# Fitting a minibinder to a strand edge on a YHS domain protein

A binder for this site had to reconcile different kinds of chemistry. A strand offered backbone groups for hydrogen bonding, nearby aromatic and aliphatic side chains offered greasy surface, and a lysine placed a positive charge right beside them. The target was a YHS domain-containing protein from Microvirga, possibly just one domain of it, and the binder had 86 residues.

Target sequence: MRLSSAWMWALVGMAFCFLSTAAQTSEAPVNVLGGQGIAIRGYDPVAYFVDGEARTGQPRFSTEHTGARWLFSSDANKRLFEQNPDRYTPAYGGHCAYGVGKGSLLDADPQAWMIVYGRLYLNCPKLFDGLWFKDPIADIKQADDNWIHLTGHLPIQSTPLPKQSLHSDR

Starting binder: MSRRRKRVFFEPDDELDIRFGLPYPDDLSEEEIEEKARRFEELVDDPDADPDDPESEEAALYYLYYLGRHGRSLREFYRLYRRFRR

Folding the sequences together gives this model.
């Protein structure tokens, strides 16, 4: 019985391609769980910094960054992001920070946000926001360690956190 | 008359660079806010209280409403809260 050698090479090639795509670790994952490759459910990551509130972006103001499409509420905000994406990109690719602290990459509610020492953090849908503001420094330190473990990437550089815990013995 | 949902928010200062805003409960009076905020102070001093109980979390939230309403600093919250967590 002769099986075509072309079939054996095709199966090996498919397996190799499959393994190669699964081993991609050069880019930190961005939260596109809202669908269509759109980061953080289409919310404008700059608006948190310049307006102090969550704003939806518009499709006409978009840019590609780190394998995802980012939307902005204005052309001005789009340009600010393009000039310095790392300043405005949310921590953990815009995944829920509470979820990262528990070891999971979960979707976030863009309305549940904090800026902590110059870095934007988003939290889980329907999470009681009180959990985050009780000890955000300790929660961030835990989430940063988990993010490195989960993804192999360092968190995006921010203003250094206080050496002293918000709790005096930490 | 149209009524805007009030926000309680905290701005960064030299020692604490944290920014966020909280929706203010429209259906609670000043007296209710103060009563629930006082409950937080009681829980902080109660050795049997669990900081992670729903009552403790609600009291902490209302203490934040009280501080923000009166222009007080977020540092006051963390001073009391770290005592609660000890």
């Amino acid at each position: 019985m002769r099986l075509s050698s072309a079939w054996m090479w095709a199966l090996v090639g498919m397996a190799f391609c499959f393994l190669s795509t699964a081993a991609q670790t050069s880019e930190a994952p961005v939260n596109v769980l809202g669908g269509q490759g759109i980061a953080i459910r289409g919310y404008d990551p700059v608006a948190y910094f310049v307006d102090g509130e969550a704003r939806t972006g518009q499709p006409r103001f978009s840019t590609e960054h780190t394998g995802a499409r980012w939307l902005f509420s204005s052309d001005a905000n789009k340009r600010l992001f393009e000039q310095n994406p790392d300043r405005y990109t949310p921590a953990y690719g815009g995944h829920c920070a509470y979820g990262v602290g528990k070891g999971s990459l979960l979707d976030a509610d863009p309305q549940a946000w904090m800026i902590v020492y110059g870095r934007l953090y988003l939290n889980c849908p329907k999470l009681f926001d009180g959990l985050w503001f009780k000890d955000p420094i300790a929660d961030i330190k835990q989430a940063d360690d988990n993010w490195i473990h989960l993804t192999g990437h360092l968190p995006i550089q921010s203003t250094p956190l206080p050496k002293q815990s918000l709790h005096s013995d930490r | 008359m149209s009524r805007r949902r009030k926000r309680v928010f905290f701005e960064p200062d030299d020692e604490l660079d944290i920014r966020f805003g909280l929706p203010y409960p429209d259906d609670l009076s000043e007296e209710e806010i103060e009563e629930k905020a006082r409950r937080f102070e009681e829980l902080v001093d109660d050795p049997d209280a669990d900081p992670d109980d729903p009552e403790s979390e609600e009291a902490a939230l209302y203490y934040l409403y009280y501080l923000g309403r009166h222009g007080r600093s977020l540092r006051e919250f963390y001073r009391l809260y770290r005592r609660f967590r000890r």

All structures and outcomes here were predicted by a structural model and, though plausible, have not been checked by experiment.

At the start, the binder's second strand and the loop before it paired with target I115 and Y117, while its second and third helices covered target F128, F133 and K134. Each new design was built from, and compared with, the best one so far, called the working design.

## The helices and the paired strand

The first design combined F77V and R82M in the binder's third helix, where F77 had rested on target F133 and K134, and R82 on H167. The pair was predicted to be harmful and was dropped. No reliable bound arrangement emerged. Valine may have been too short to replace the ring, although the two changes could not be separated.

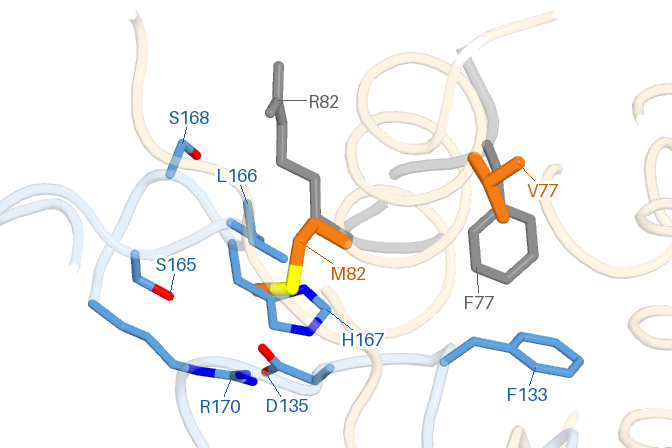
R82M and F77V laid onto the earlier pose near target F133 and H167, with old side chains gray, new ones orange and target residues blue. Dashes in these pictures mark polar contacts in a single prediction; a bond that most other predictions lack is treated as absent in the text.

F20P altered a residue of the binder's second strand that lay against target M114 and F133. It was expected to reduce affinity sharply, and the binder could not be placed with confidence. Proline lacks a backbone NH and fits poorly within strands, so it probably disturbed the pairing as well as the packing.

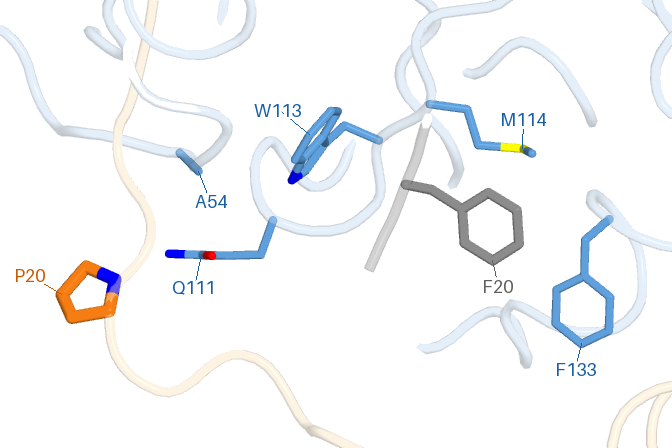
F20P overlaid on the earlier pose beside target M114 and F133.

Next came R7K, D52V and R85Q. Binder R7 had grazed target G52, D52 had formed a salt bridge with K134, and R85 had touched H167 while sitting near the like charge of K134. The set was predicted to be damaging, leaving the binding geometry uncertain. Losing the salt bridge may have outweighed any relief from repulsion.

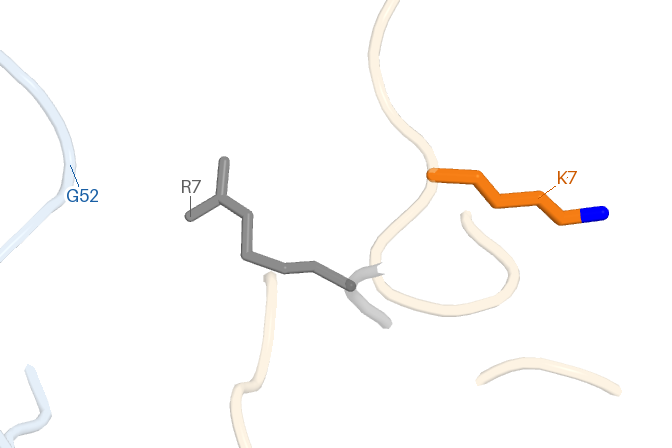
R7K overlaid on the earlier pose near target G52.

P54L and Y63D changed second-helix residues that had no consistent contact with the target. Together they were predicted to be very harmful, and no convincing complex formed. Lost contacts could not explain this, but aspartate favors helices poorly and might have unsettled the binder's fold.

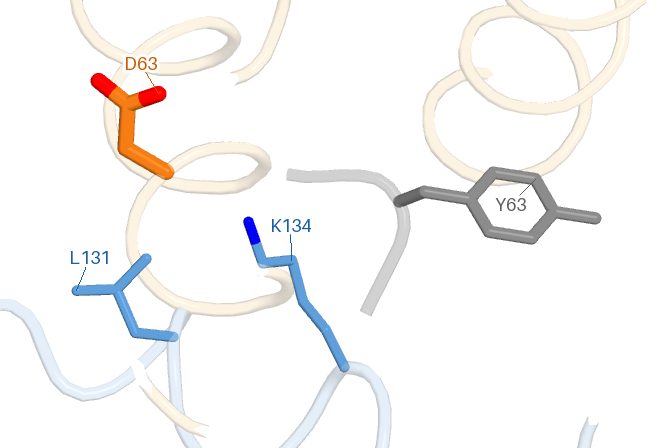
Y63D overlaid on the earlier pose, with target L131 and K134.

Another design joined R7Q, F20Q and L61A. Binder R7 had brushed target G52, F20 had covered M114 and F133, and L61 had leaned on F128. A large loss of affinity was expected, and the binder's position became unclear. Stripping nonpolar surface from both strand and helix was a likely cause. The starting binder remained the working design.

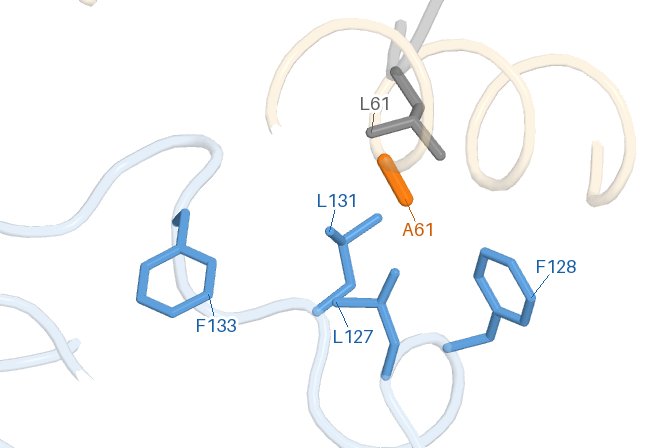
L61A with target L127, F128, L131 and F133.

F20I put a branched aliphatic side chain where the ring had met target M114 and F133. This was predicted to be helpful, and it became the working design. I20 kept both partners, while binder F9 gained contact with target W113 and binder R19 hydrogen-bonded to the backbone of Y48. Isoleucine is hydrophobic and favors strands, so it may have seated this region better.

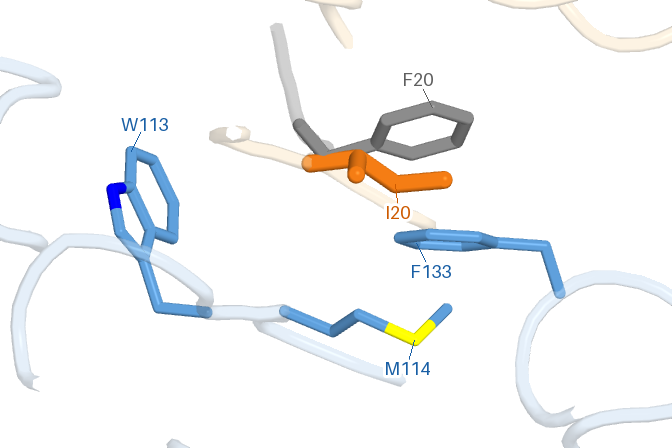
F20I beside target W113, M114 and F133.

R82Q removed the charge from a third-helix residue lying against target H167. The change was predicted to be harmless but offered no advantage and was not kept. Glutamine still touched H167 and hydrogen-bonded to the backbone of H167 and S168. Such bonds may gain little where water can make them equally well.

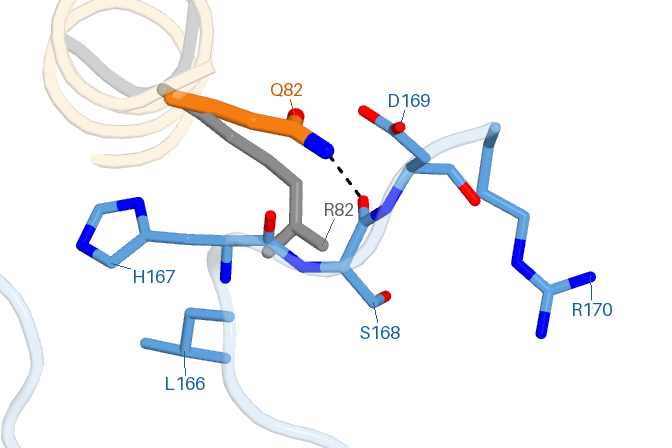
R82Q near target L166, H167 and S168.

## The strand edge and its neighbors

G21W and L61I were tried together. Binder G21 had made a backbone hydrogen bond with target W113, and L61 now only skimmed F128. The combination was expected to reduce affinity and was set aside. W21 rested on W113 without that bond, I61 reached L127 and L131, and the binder's F9–W113 and R19–Y48 contacts disappeared. The bulky tryptophan may have pried the strands apart, though it was not tested alone.

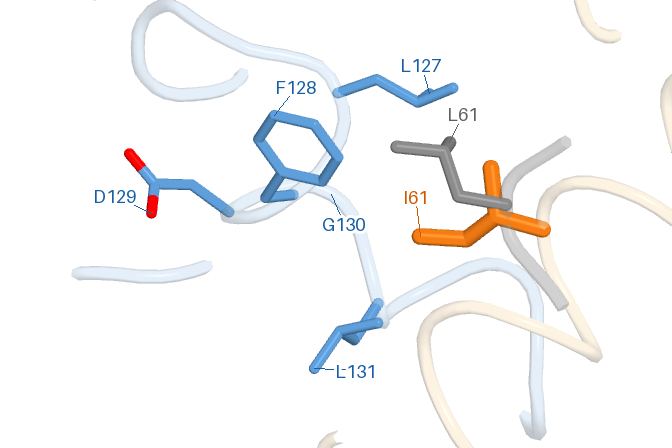
L61I near target L127, F128 and L131.

R19E reversed a charge on the binder's second strand. R19 had touched target W113 and I115, bonded to the Y48 backbone, and paired with I115 through its own backbone. The reversal was predicted to be tolerated, without benefit, so arginine stayed. E19 kept the pairing and the W113 contact, although the Y48 bond and binder F9's contact with W113 were lost. The backbone seemed to matter more here than the charge.

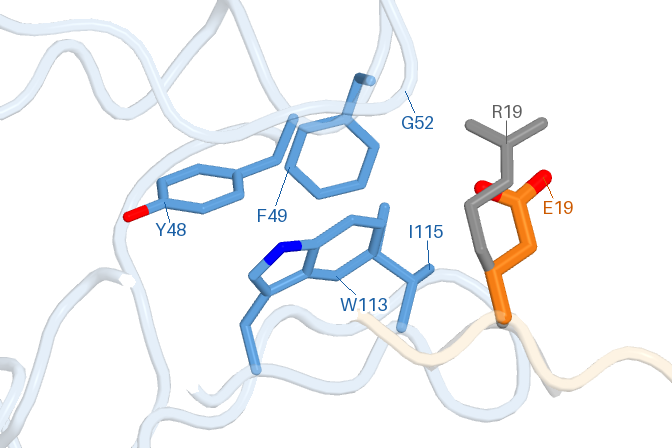
R19E among target Y48, W113 and I115.

I20N placed an amide where isoleucine had nestled against target M114 and F133. It was predicted to be severely damaging, with no dependable complex. Asparagine is close to isoleucine in size, so polarity and a weaker preference for strands were the likely problems.

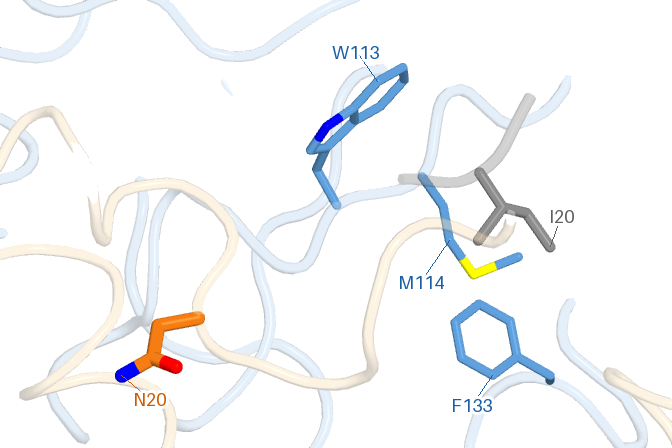
I20N overlaid on the earlier pose beside target M114 and F133.

The following design carried R19S, E57V and Y65L. Binder R19 had engaged target Y48, W113 and I115; E57, in the second helix, had touched L131 and formed a salt bridge with K134; Y65 had no regular partner. The trio was expected to enhance affinity, and all three entered the working design. S19 retained the I115 pairing and W113 contact, V57 lightly touched F128 and K134, and L65 stayed clear. Binder L22 gained target L127 and R85 gained H167, while R7 lost a salt bridge with E53. Better packing may have compensated for the lost charge pairs, but no single change could be credited.

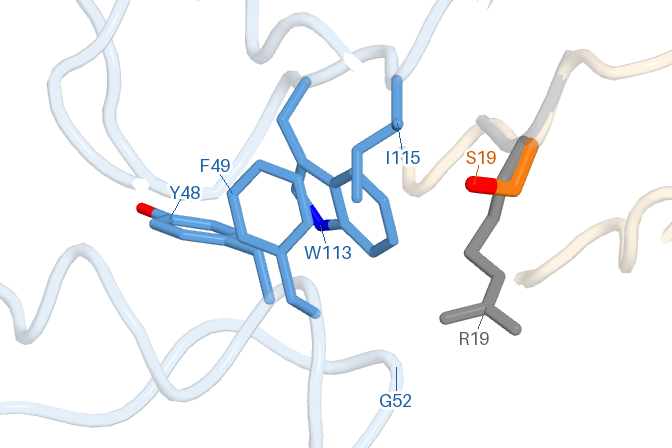
R19S among target Y48, W113 and I115.

## The first strand and the helical face

R7S, F9P and Y78W spanned both regions. Binder R7 had bonded to the backbone of target A54, and F9 had lain on G52 and W113. Y78 had hydrogen-bonded to the F133 backbone amid K134, P136, L166 and H167. The set was predicted to be highly harmful and gave no trustworthy placement. Proline could have broken the first strand, or tryptophan could have crowded the tyrosine's niche.

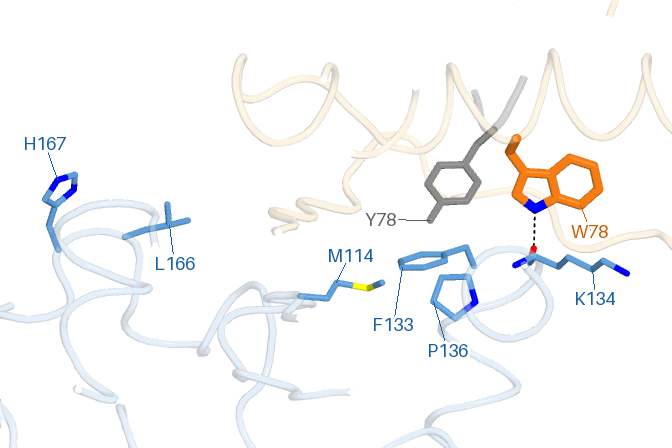
Y78W among target F133, K134, P136 and L166.

F9L, I18V and Y78N each shrank a binder side chain: F9 on target G52 and W113, I18 on V116, and Y78 in its niche by F133. Affinity was expected to fall steeply, and the model settled on no clear complex. All three likely gave up packing, and asparagine was probably too short to make the tyrosine's hydrogen bond.

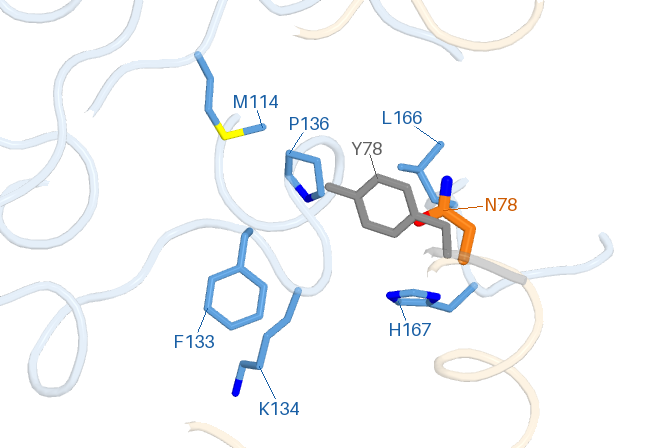
Y78N overlaid on the earlier pose near target F133, K134 and P136.

With L22K, L64P and Y81F, the affected contacts were binder L22 on target A112 and L127, L64 on F133, and Y81 on K134 and H167. This design was predicted to be very damaging, and its docking was unresolved. A charge against nonpolar residues and a proline inside a helix were both plausible causes, so little could be learned about Y81F.

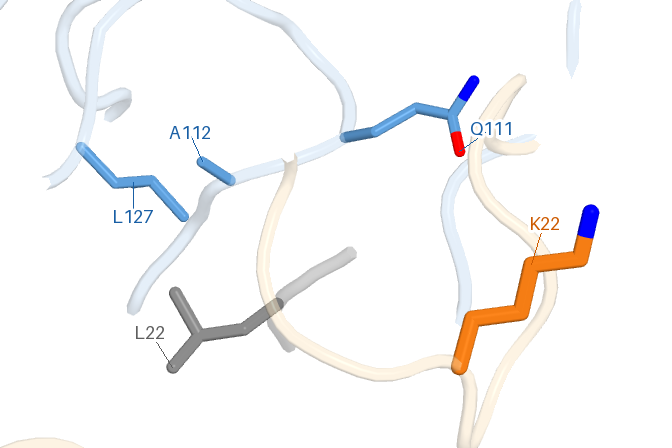
L22K overlaid on the earlier pose near target A112 and L127.

R7M replaced the first-strand arginine that had bonded to the backbone of target A54. The model predicted it to be advantageous, and it joined the working design. M7 lay against target Q111, and binder F9 shifted from G52 to E53. A flexible, uncharged side chain may have settled more easily on this surface.

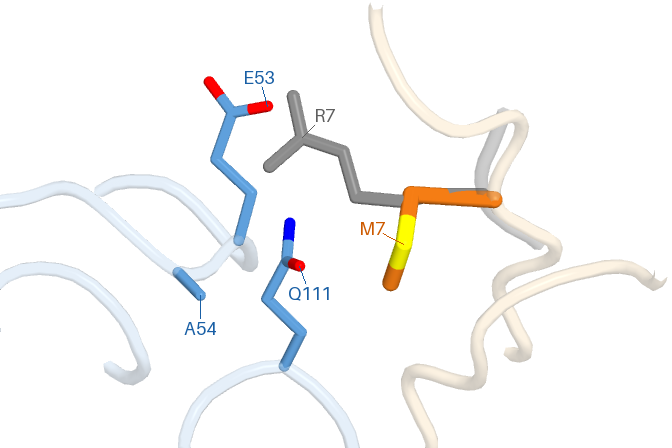
R7M near target E53, A54 and Q111.

G68A added a methyl group in the second helix, at a position with no lasting target contact. It was predicted to be strongly harmful and was discarded. A68 also stayed off the target, while binder L16 gained target L166 and R85 lost H167. These shifts hardly explained so large an effect; the binder's own fold may have needed glycine there.

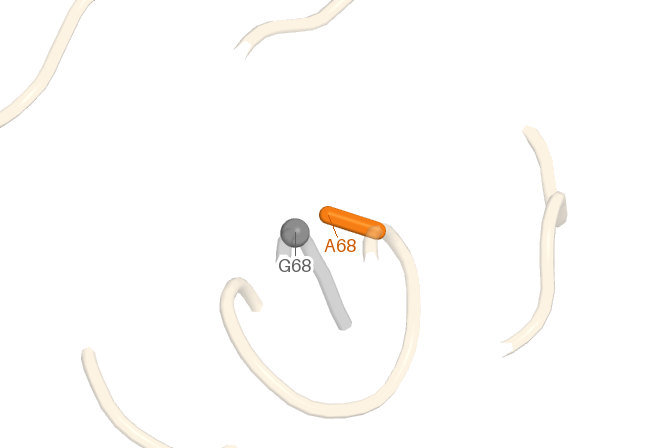
G68A, with no target residue close enough to be drawn.

## Around target W113

S19A, G21L and Y81E came as a group. Binder S19 had touched target W113 and paired with I115, G21 had paired with W113, and Y81 had rested on K134 and H167. The group was expected to reduce affinity greatly, and no credible bound structure resulted. As with G21W, bulk at position 21 was a suspect, but so was the loss of the Y81 ring.

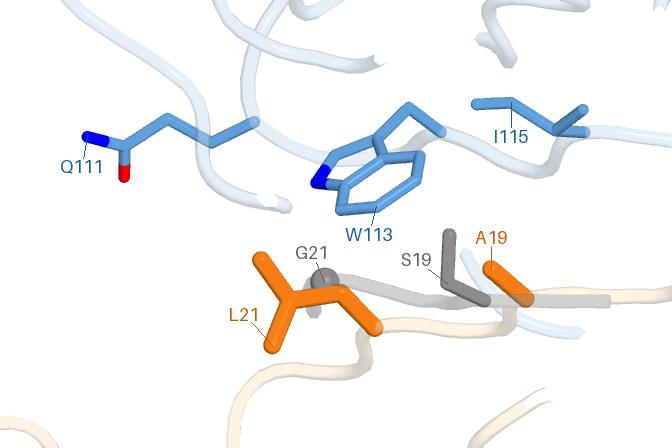
G21L and S19A near target Q111, W113 and I115.

F9Y and S19K changed two binder residues touching target W113; F9 had also met E53, and S19 had paired with I115. The pair was predicted to be helpful and was kept. Both new residues had the same partners as the old, so the contacts left the gain unexplained. Lysine's long chain may have covered more of the tryptophan, or tyrosine's hydroxyl may have suited the polar surroundings.

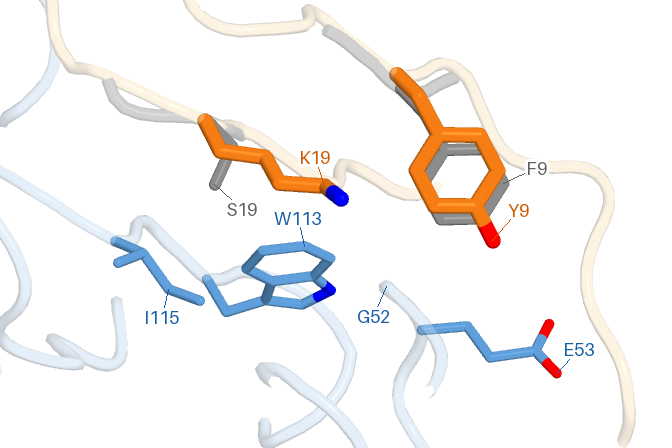
S19K and F9Y near target E53, W113 and I115.

## What this target wants

That last design was the best overall, carrying R7M, F9Y, S19K, F20I, E57V and Y65L. It was predicted to be far better than the start, with a confidently modelled interface.

Final binder: MSRRRKMVYFEPDDELDIKIGLPYPDDLSEEEIEEKARRFEELVDDPDADPDDPESVEAALYYLLYLGRHGRSLREFYRLYRRFRR

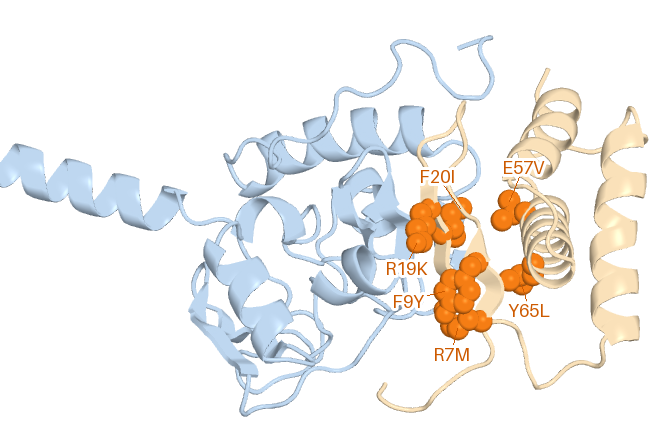
The final complex, with the target pale blue, the binder pale orange and side chains that differ from the start as orange spheres.

The predictions favored an intact strand pairing, with the backbones of binder D17, K19 and G21 bonded to target Y117, I115 and W113. Position 19 accepted either charge, whereas position 20, against target M114, needed a hydrophobic side chain, with isoleucine preferred to phenylalanine. The favored first strand had methionine at 7 against target Q111 and an aromatic ring at 9 against W113.

Beside the strands, the best model covered target L127, F128, L131 and F133 with binder L22, V57, L61, Y62, L64 and F77. Binder Y78 combined packing with a hydrogen bond to the F133 backbone, while D52 and Y81 held target K134.

The clearest things to avoid, according to the predictions, were proline or asparagine at binder position 20 and even a methyl group at G68. Bulk at G21, replacement of Y78, loss of the D52 salt bridge and prolines within other strands or helices also looked unfavorable, although these were only tested alongside other changes.